# Shaping a minibinder for a head-to-tail stopper

The target is a head-to-tail stopper protein from Bacillota, or possibly one domain of it.

Target sequence: MLTNASCTLYLAEKDRYRRLTAEAVHWEDTRGANVNKTGSTAVDSTTVYIPFSSLPSTALSEKVSGRDFIIRGIVEDDPETVPIRDIVAGHEAFTVTSVKKCDYGSPWMQHWEVGAK

Starting binder, an 86-residue miniprotein: GRKRRKVVFWLGGNLYKVFIENDDGEFTVIVKDAQTGRVAFELRSSSLEELRRLSKIYLSKLVSERFEEKIEEIAEDIKNLLEELQ

Computed backbone of the complex, before any changes:
Amino acid sequence: MLTNASCTLYLAEKDRYRRLTAEAVHWEDTRGANVNKTGSTAVDSTTVYIPFSSLPSTALSEKVSGRDFIIRGIVEDDPETVPIRDIVAGHEAFTVTSVKKCDYGSPWMQHWEVGAK
Amino acid sequence: GRKRRKVVFWLGGNLYKVFIENDDGEFTVIVKDAQTGRVAFELRSSSLEELRRLSKIYLSKLVSERFEEKIEEIAEDIKNLLEELQ
């Protein structure tokens, strides 16, 4: 399978975080139109397409809390022993802003669509 | 008016983005390779069955013959999604 990335999700659950990994995803960075050479803040966002074979249809919620993070690649840090703040600081983490469950058509169309900034 | 939808599918291990449109009975299907950003094919017709048939033909050119069953399913999905835009 020619996917371009793997990813790690840290999902907030009350006072704890749950770690999920997906080995085969399509990670798509979108650079904002506000990037310039004078050092202004770049607006970066990402859309991650995760087939149900990589993360099952029951794994995520479309209700976005603003406390969840997604990181390109497999991150082994256990949120039970490493504070989420340190995990986020140690990686290029994006805050999840949208989750869409695309549960339609044939299996080849079925996936999660995760937006993050 | 014009009704539009984007869906995606995996075929041959690659992700494709499908942009479908119904402009008062004229249907458009644009399939882009998500890795390269290039348009794999673009079809326009007022006949949903013609679009299903042509989608199957052009999808078959993208991958090996072993994916024929998946290609038939994807082509049917595109037709059904276009029908939903009517």
């Amino acid at each position: 399978m020619l996917t371009n990335a793997s990813c790690t999700l840290y999902l907030a659950e009350k006072d704890r975080y749950r770690r999920l990994t997906a080995e085969a995803v399509h990670w798509e960075d979108t650079r904002g139109a506000n990037v310039n050479k004078t050092g202004s803040t770049a607006v970066d966002s990402t859309t991650v397409y995760i087939p149900f074979s990589s993360l099952p249809s029951t794994a995520l919620s479309e209700k976005v809390s603003g406390r969840d993070f997604i990181i390109r690649g497999i991150v082994e840090d256990d949120p039970e022993t490493v504070p989420i703040r340190d995990i986020v600081a140690g990686h290029e983490a994006f805050t999840v802003t949208s989750v869409k469950k695309c549960d339609y058509g044939s299996p080849w169309m079925q996936h999660w669509e995760v937006g993050a900034k | 008016g014009r009704k539009r939808r984007k869906v995606v599918f995996w075929l041959g291990g690659n992700l494709y983005k499908v942009f479908i449109e119904n402009d008062d009975g004229e249907f458009t299907v644009i399939v882009k390779d998500a890795q390269t950003g290039r348009v794999a094919f673009e079809l326009r017709s007022s006949s949903l069955e013609e679009l299903r048939r042509l989608s199957k033909i052009y999808l078959s050119k993208l991958v090996s013959e072993r994916f024929e069953e998946k290609i038939e399913e994807i082509a049917e999905d595109i037709k059904n999604l276009l029908e939903e835009l009517q």

The target's site combines strand residues H26, E28, Y49, I50, P51 and H111 with two loop regions, M1 to N4 and Y104 to Q110. All structures and binding effects here are model predictions, and experiments might show otherwise.

Each step makes one or more substitutions in the running best. Residues belong to the binder unless marked as the target's.

## Helix 2 and strand 1

K70, in helix 2, rests against target W108. Does K70E improve predicted binding over the starting design?

Yes, greatly, and K70E is carried forward in the running best. E70 lies against the same tryptophan, so the contacts do not explain the gain. Reversing the charge may suit the local electrostatics.

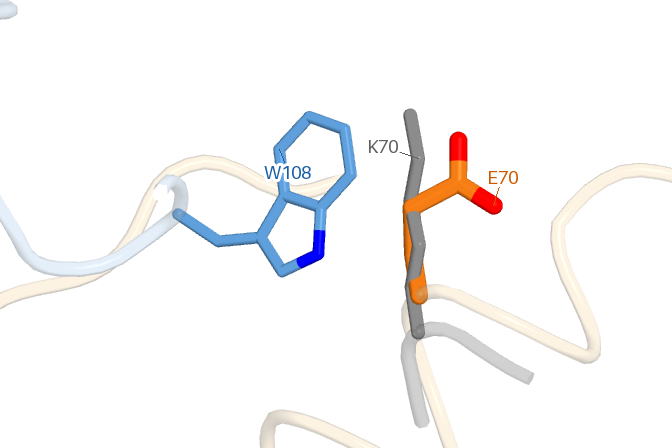
K70E beside target W108, with the old side chain in gray, the new one in orange and target residues in blue. Here and below, any dashes link polar atoms that lie close in one sampled model; the text counts only contacts that most of the models share.

F9 in strand 1 and L81 in helix 2 both lean on target M109. Is F9L/L81R worth synthesizing if the goal is tighter binding?

No, it is predicted to bind far worse, and the model cannot place it reliably. Shrinking one nonpolar neighbor of the methionine and charging another could spoil its greasy surroundings, though their separate effects are unknown.

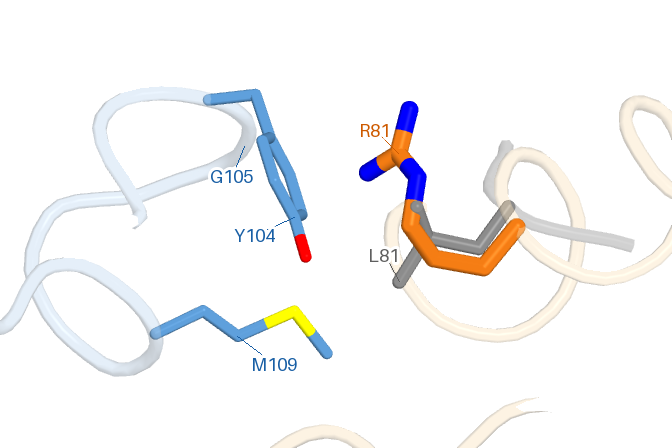
L81R with target Y104, G105 and M109.

## The loop after strand 1

G13, in a loop, grazes target M1, L2 and T3. Is predicted binding impaired by G13A?

Yes, it is impaired, even though A13 settles against target L2. The loop may need a backbone shape that glycine adopts more easily than other residues.

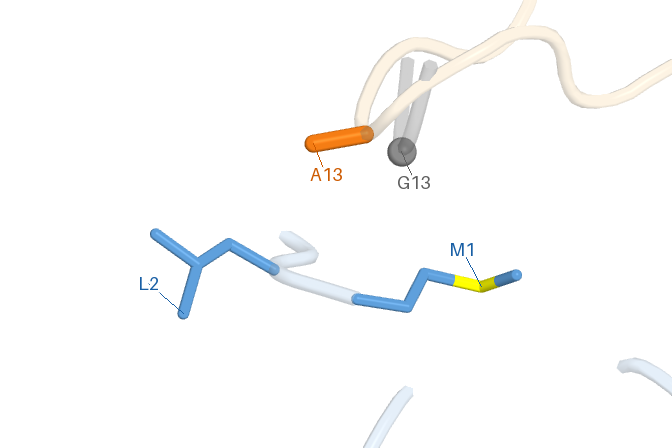
G13A near target M1 and L2.

At that same lightly touching glycine, does G13W improve on the running best?

No, predicted binding declines steeply. W13 only brushes target N4, so its large ring gains little. Both replacements fit the idea that this loop needs glycine's flexibility or small size.

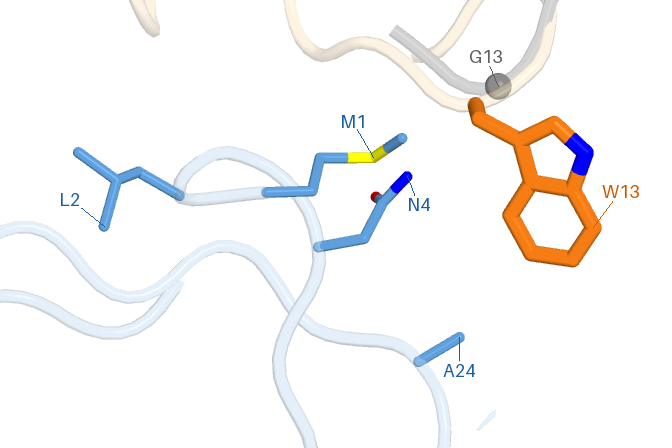
G13W with target M1, L2, N4 and A24.

## Around the target's Y104 to Q110 loop

F9 meets target M109, while E73 in helix 2 lies against target W108 and hydrogen-bonds to it. Would F9L/E73D be worth making for tighter binding?

No, it is expected to bind much more weakly. L9 still reaches the methionine, and D73 keeps the tryptophan contact and hydrogen bond while adding target S106. The smaller side chains may fit less snugly, but the contacts show no clear cause.

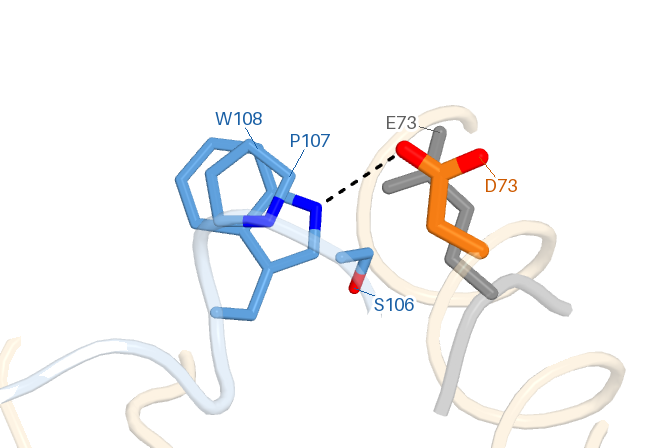
E73D with target S106, P107 and W108.

D77, in helix 2, nestles against target G105, S106 and M109 and forms hydrogen bonds with S106, including its backbone. Does D77G impair predicted binding?

Yes, severely, and no dependable bound arrangement emerges. Glycine removes the carboxylate that probably anchors the helix to this target loop, and it may also loosen the helix itself.

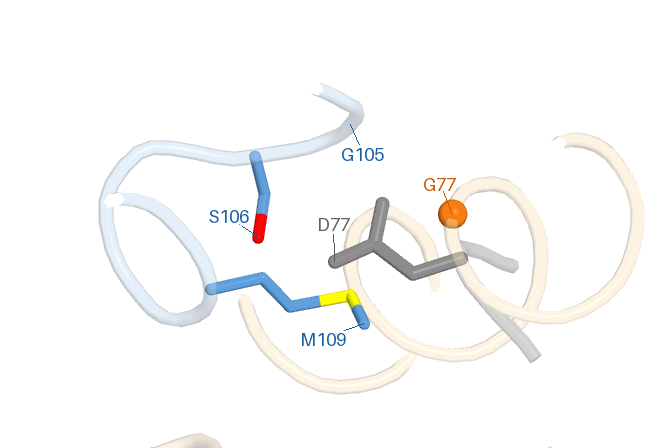
D77G with target G105, S106 and M109.

R5, in strand 1, makes glancing contact with target Y104. Compared with the running best, does R5M bind better?

No, modelled binding declines. M5 has no lasting contact with the target. Arginine's charge or reach may help at this edge, although so faint a contact is weak evidence.

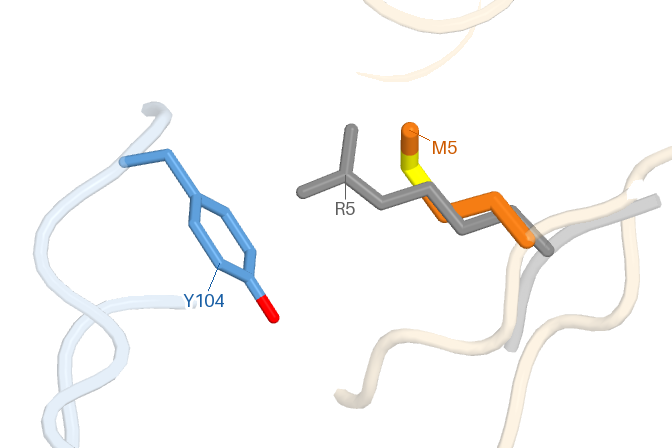
R5M near target Y104.

## An outer loop and the core

A34 sits in a loop, just within reach of target H26 and E28. Is A34P a good candidate to synthesize for tighter binding?

No, the prediction is far worse. P34 makes no consistent target contact. Elsewhere, F9 gains contact with target W108 and V7 loses target M109, suggesting that proline's rigid backbone shifts how the binder sits.

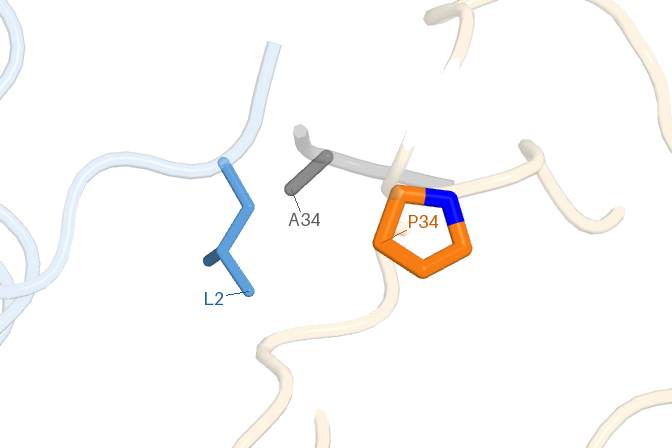
A34P near target L2, with the old binder laid onto the new pose.

F9 lies against target M109, and E70 against target W108. Is predicted binding harmed by F9Y/E70V?

Yes, badly, and the binder's placement becomes uncertain. Tyrosine brings a hydroxyl to a nonpolar contact, while valine removes the helpful glutamate and suits helices poorly. Either could be responsible.

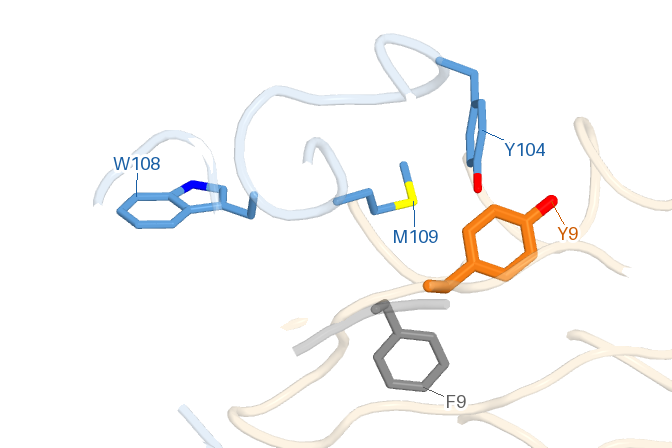
F9Y with target Y104, W108 and M109.

I74, in helix 2, presses against target W108. Does I74A improve binding relative to the running best?

No, computed binding falls sharply. A74 no longer holds contact with the target, and R5 settling against target Y104 does not compensate. The broad tryptophan ring probably needs a substantial hydrophobic partner here.

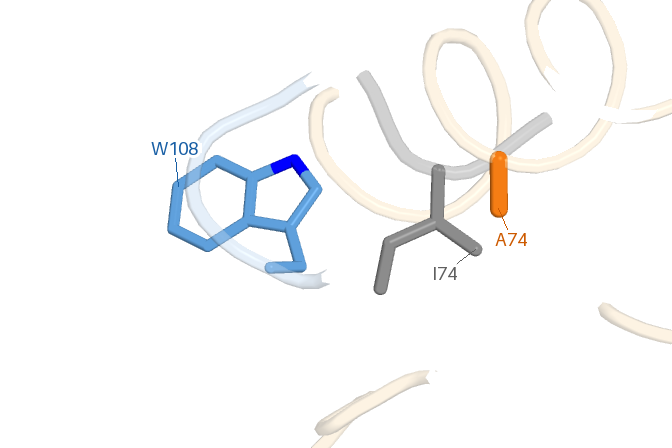
I74A beside target W108.

E70 also flanks target W108. Is E70W worth synthesizing in pursuit of a tighter complex?

No, it is predicted to bind far worse. W70 still touches the target tryptophan, just as lysine and glutamate do. With three different residues sharing that contact, glutamate's advantage more likely comes from its charge.

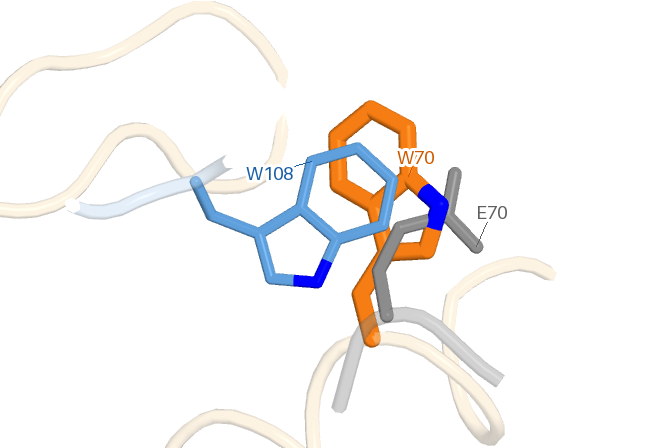
E70W beside target W108.

In strand 1, V7 rests on target Y104 and M109, and F9 shares that methionine. Does V7A/F9R weaken predicted binding?

Yes, by a wide margin, and the model finds no trustworthy pose. Alanine offers less hydrophobic surface and arginine puts a charge beside the methionine, but this step cannot separate the two.

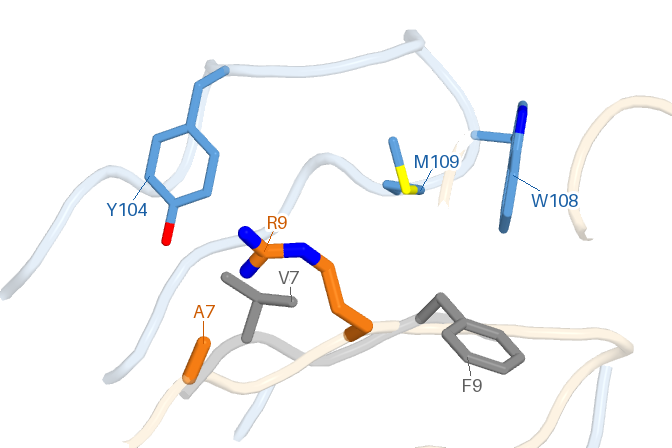
V7A/F9R with target Y104, W108 and M109.

## The loops, sheet and helix

Loop residue G12 has no regular target contact, while Q35, in another loop, skims target L2, N4 and H26. Does G12K/Q35E improve on the running best?

No, predicted binding declines. K12 finds no stable partner, and E35 only brushes target N4 and H26. Losing glycine might strain its loop, but these small contact changes leave the cause open.

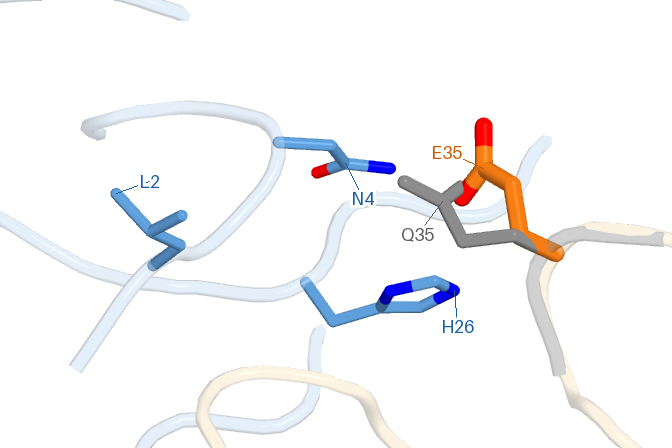
Q35E with target L2, N4 and H26.

F9 contacts target M109, and E73 both touches and hydrogen-bonds to target W108. Is F9V/E73W worth making for stronger binding?

No, it is expected to bind worse. V9 keeps the methionine contact, and W73 lies against target S106 and W108 without the hydrogen bond. That missing bond or the smaller residue at position 9 could account for the decline.

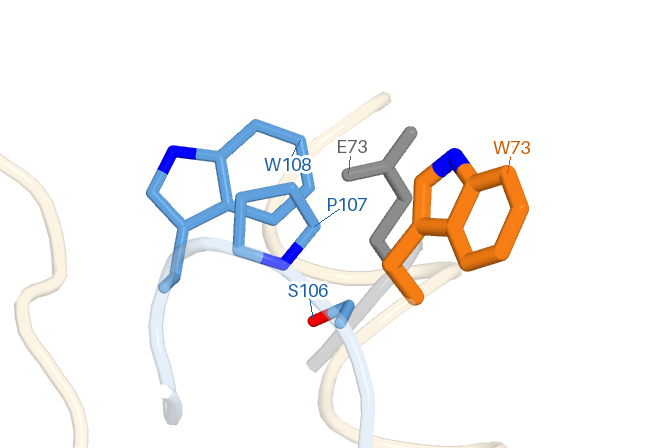
E73W with target S106, P107 and W108.

V8, in strand 1, sits against target Y49 and H111, while E70 adjoins target W108. Is modelled binding impaired by V8R/E70I?

Yes, it is weaker. Both positions keep their partners, and R8 adds a salt bridge with target E113 and a backbone hydrogen bond to target Y104. However, V7 loses target M109. That shift or the loss of glutamate may outweigh the new polar bonds, so arginine cannot be judged alone.

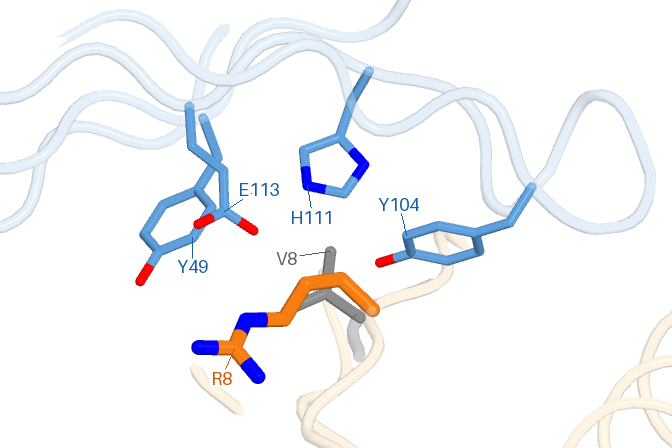
V8R with target Y49, Y104, H111 and E113.

K17, in strand 2, forms a salt bridge with target E28, and E73 hydrogen-bonds to target W108. Does K17W/E73H bind better than the running best?

No, predicted binding drops steeply. W17 only grazes target E28 and Y49, H73 touches target S106 and W108 without a hydrogen bond, and V8 loses target Y49. Giving up both polar links probably costs more than the rings return.

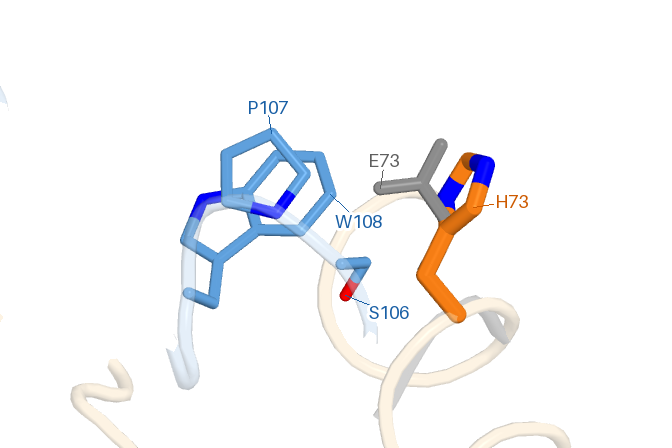
E73H with target S106, P107 and W108.

L15, in strand 2, lies across target H26 and Y49. Would L15Q be worth synthesizing for tighter binding?

No, it is predicted to be far weaker, with no convincing bound position. Leucine offers these rings a nonpolar surface, whereas glutamine's amide would probably give up water without finding good partners.

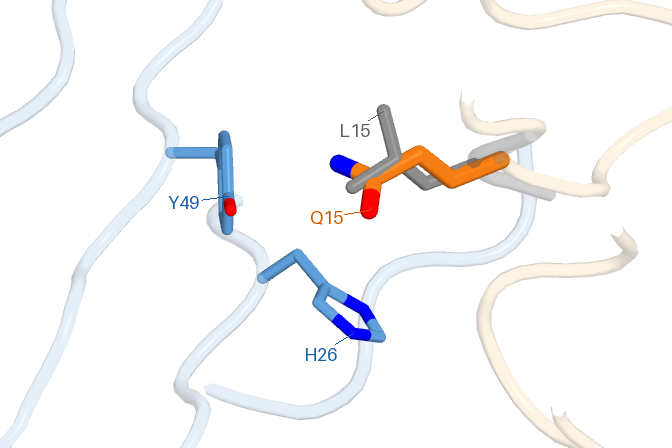
L15Q with target H26 and Y49.

V7 rests on target Y104 and M109, and Q35 lightly touches target L2, N4 and H26. Does V7A/Q35E impair predicted binding?

Not at all; it is enhanced, and both substitutions join the running best. A7 now only brushes its former partners, E35 hydrogen-bonds to target N4, and W10 gains a hydrogen bond to target T3. The binder may be settling closer to the target's N-terminus.

Neither substitution is tested alone, so the credit is shared. Their success together does suggest that F9R and G12K were the liabilities in the earlier pairings.

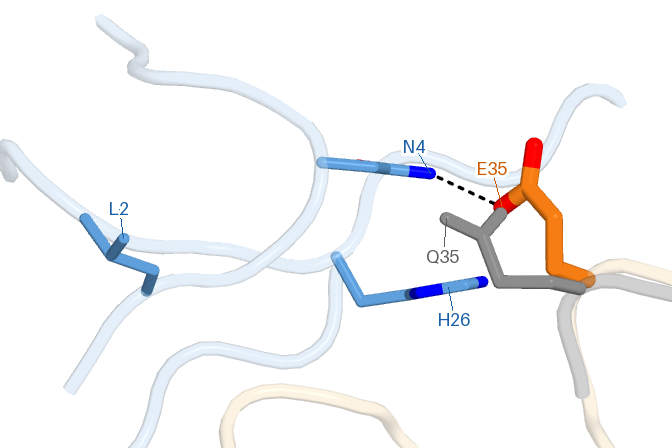
Q35E with target L2, N4 and H26.

F9 meets target M109, while D77 touches target G105, S106 and M109 and hydrogen-bonds to the serine. Does F9I/D77Y improve on the running best?

No, predicted binding is far worse, and the pose is unreliable. Tyrosine may be too bulky to reproduce aspartate's close hydrogen bonding, consistent with D77G also faring poorly. Losing the ring at position 9 could contribute too.

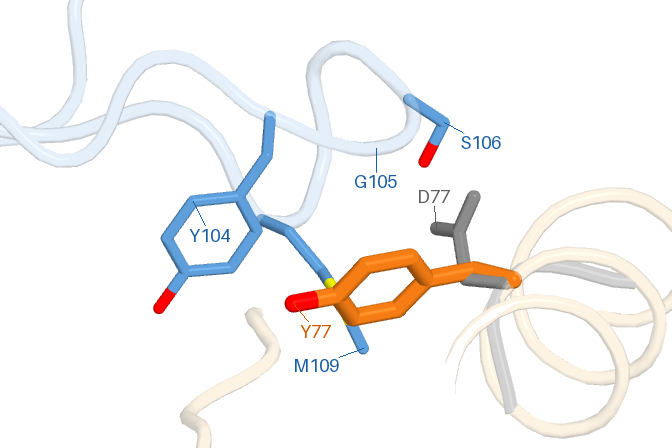
D77Y with target Y104, G105, S106 and M109, the variant laid onto the earlier design's pose.

## The whole interface

The overall best design is V7A/Q35E/K70E. It is predicted to bind far better than the start, with a confidently modelled interface.

Final sequence: GRKRRKAVFWLGGNLYKVFIENDDGEFTVIVKDAETGRVAFELRSSSLEELRRLSKIYLSKLVSERFEEEIEEIAEDIKNLLEELQ

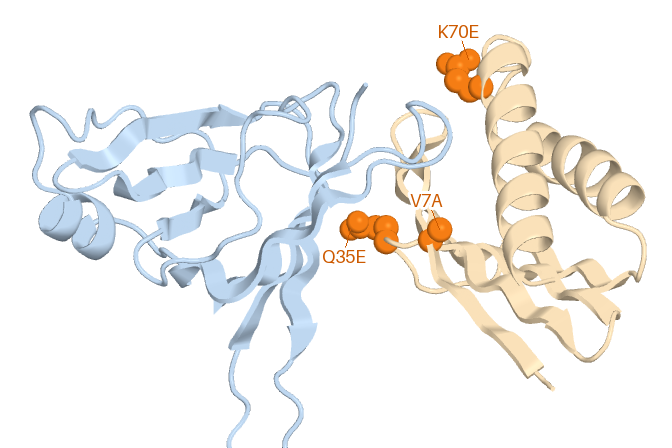
The final complex, with the target in pale blue, the binder in pale orange and side chains that differ from the start as orange spheres.

The predictions favor a binder that surrounds target W108 and M109 with nonpolar surface and precise polar contacts. Helix 2 supplies hydrophobic bulk at I74, glutamate at position 70, hydrogen bonds from E73 to target W108, and a compact acid, D77, against target S106. F9 and L81 cover the methionine. Every variant replacing F9 scores worse, though always with a second substitution present.

On the sheet, the models favor nonpolar V8 and L15 over target Y49, with K17 countering target E28. W10, never varied, contacts target M1, Y49, P51 and H111, hydrogen-bonds to target T3 and pairs its backbone with target W108. A small A7 together with an acidic E35 near target N4 is also favored.

The predictions argue against replacing G13 or R5, putting proline at position 34 or tryptophan at 70, shrinking I74, making L15 polar, or removing the D77 carboxylate. Extra contacts alone are a poor guide, since several variants gain them and are still predicted to bind worse.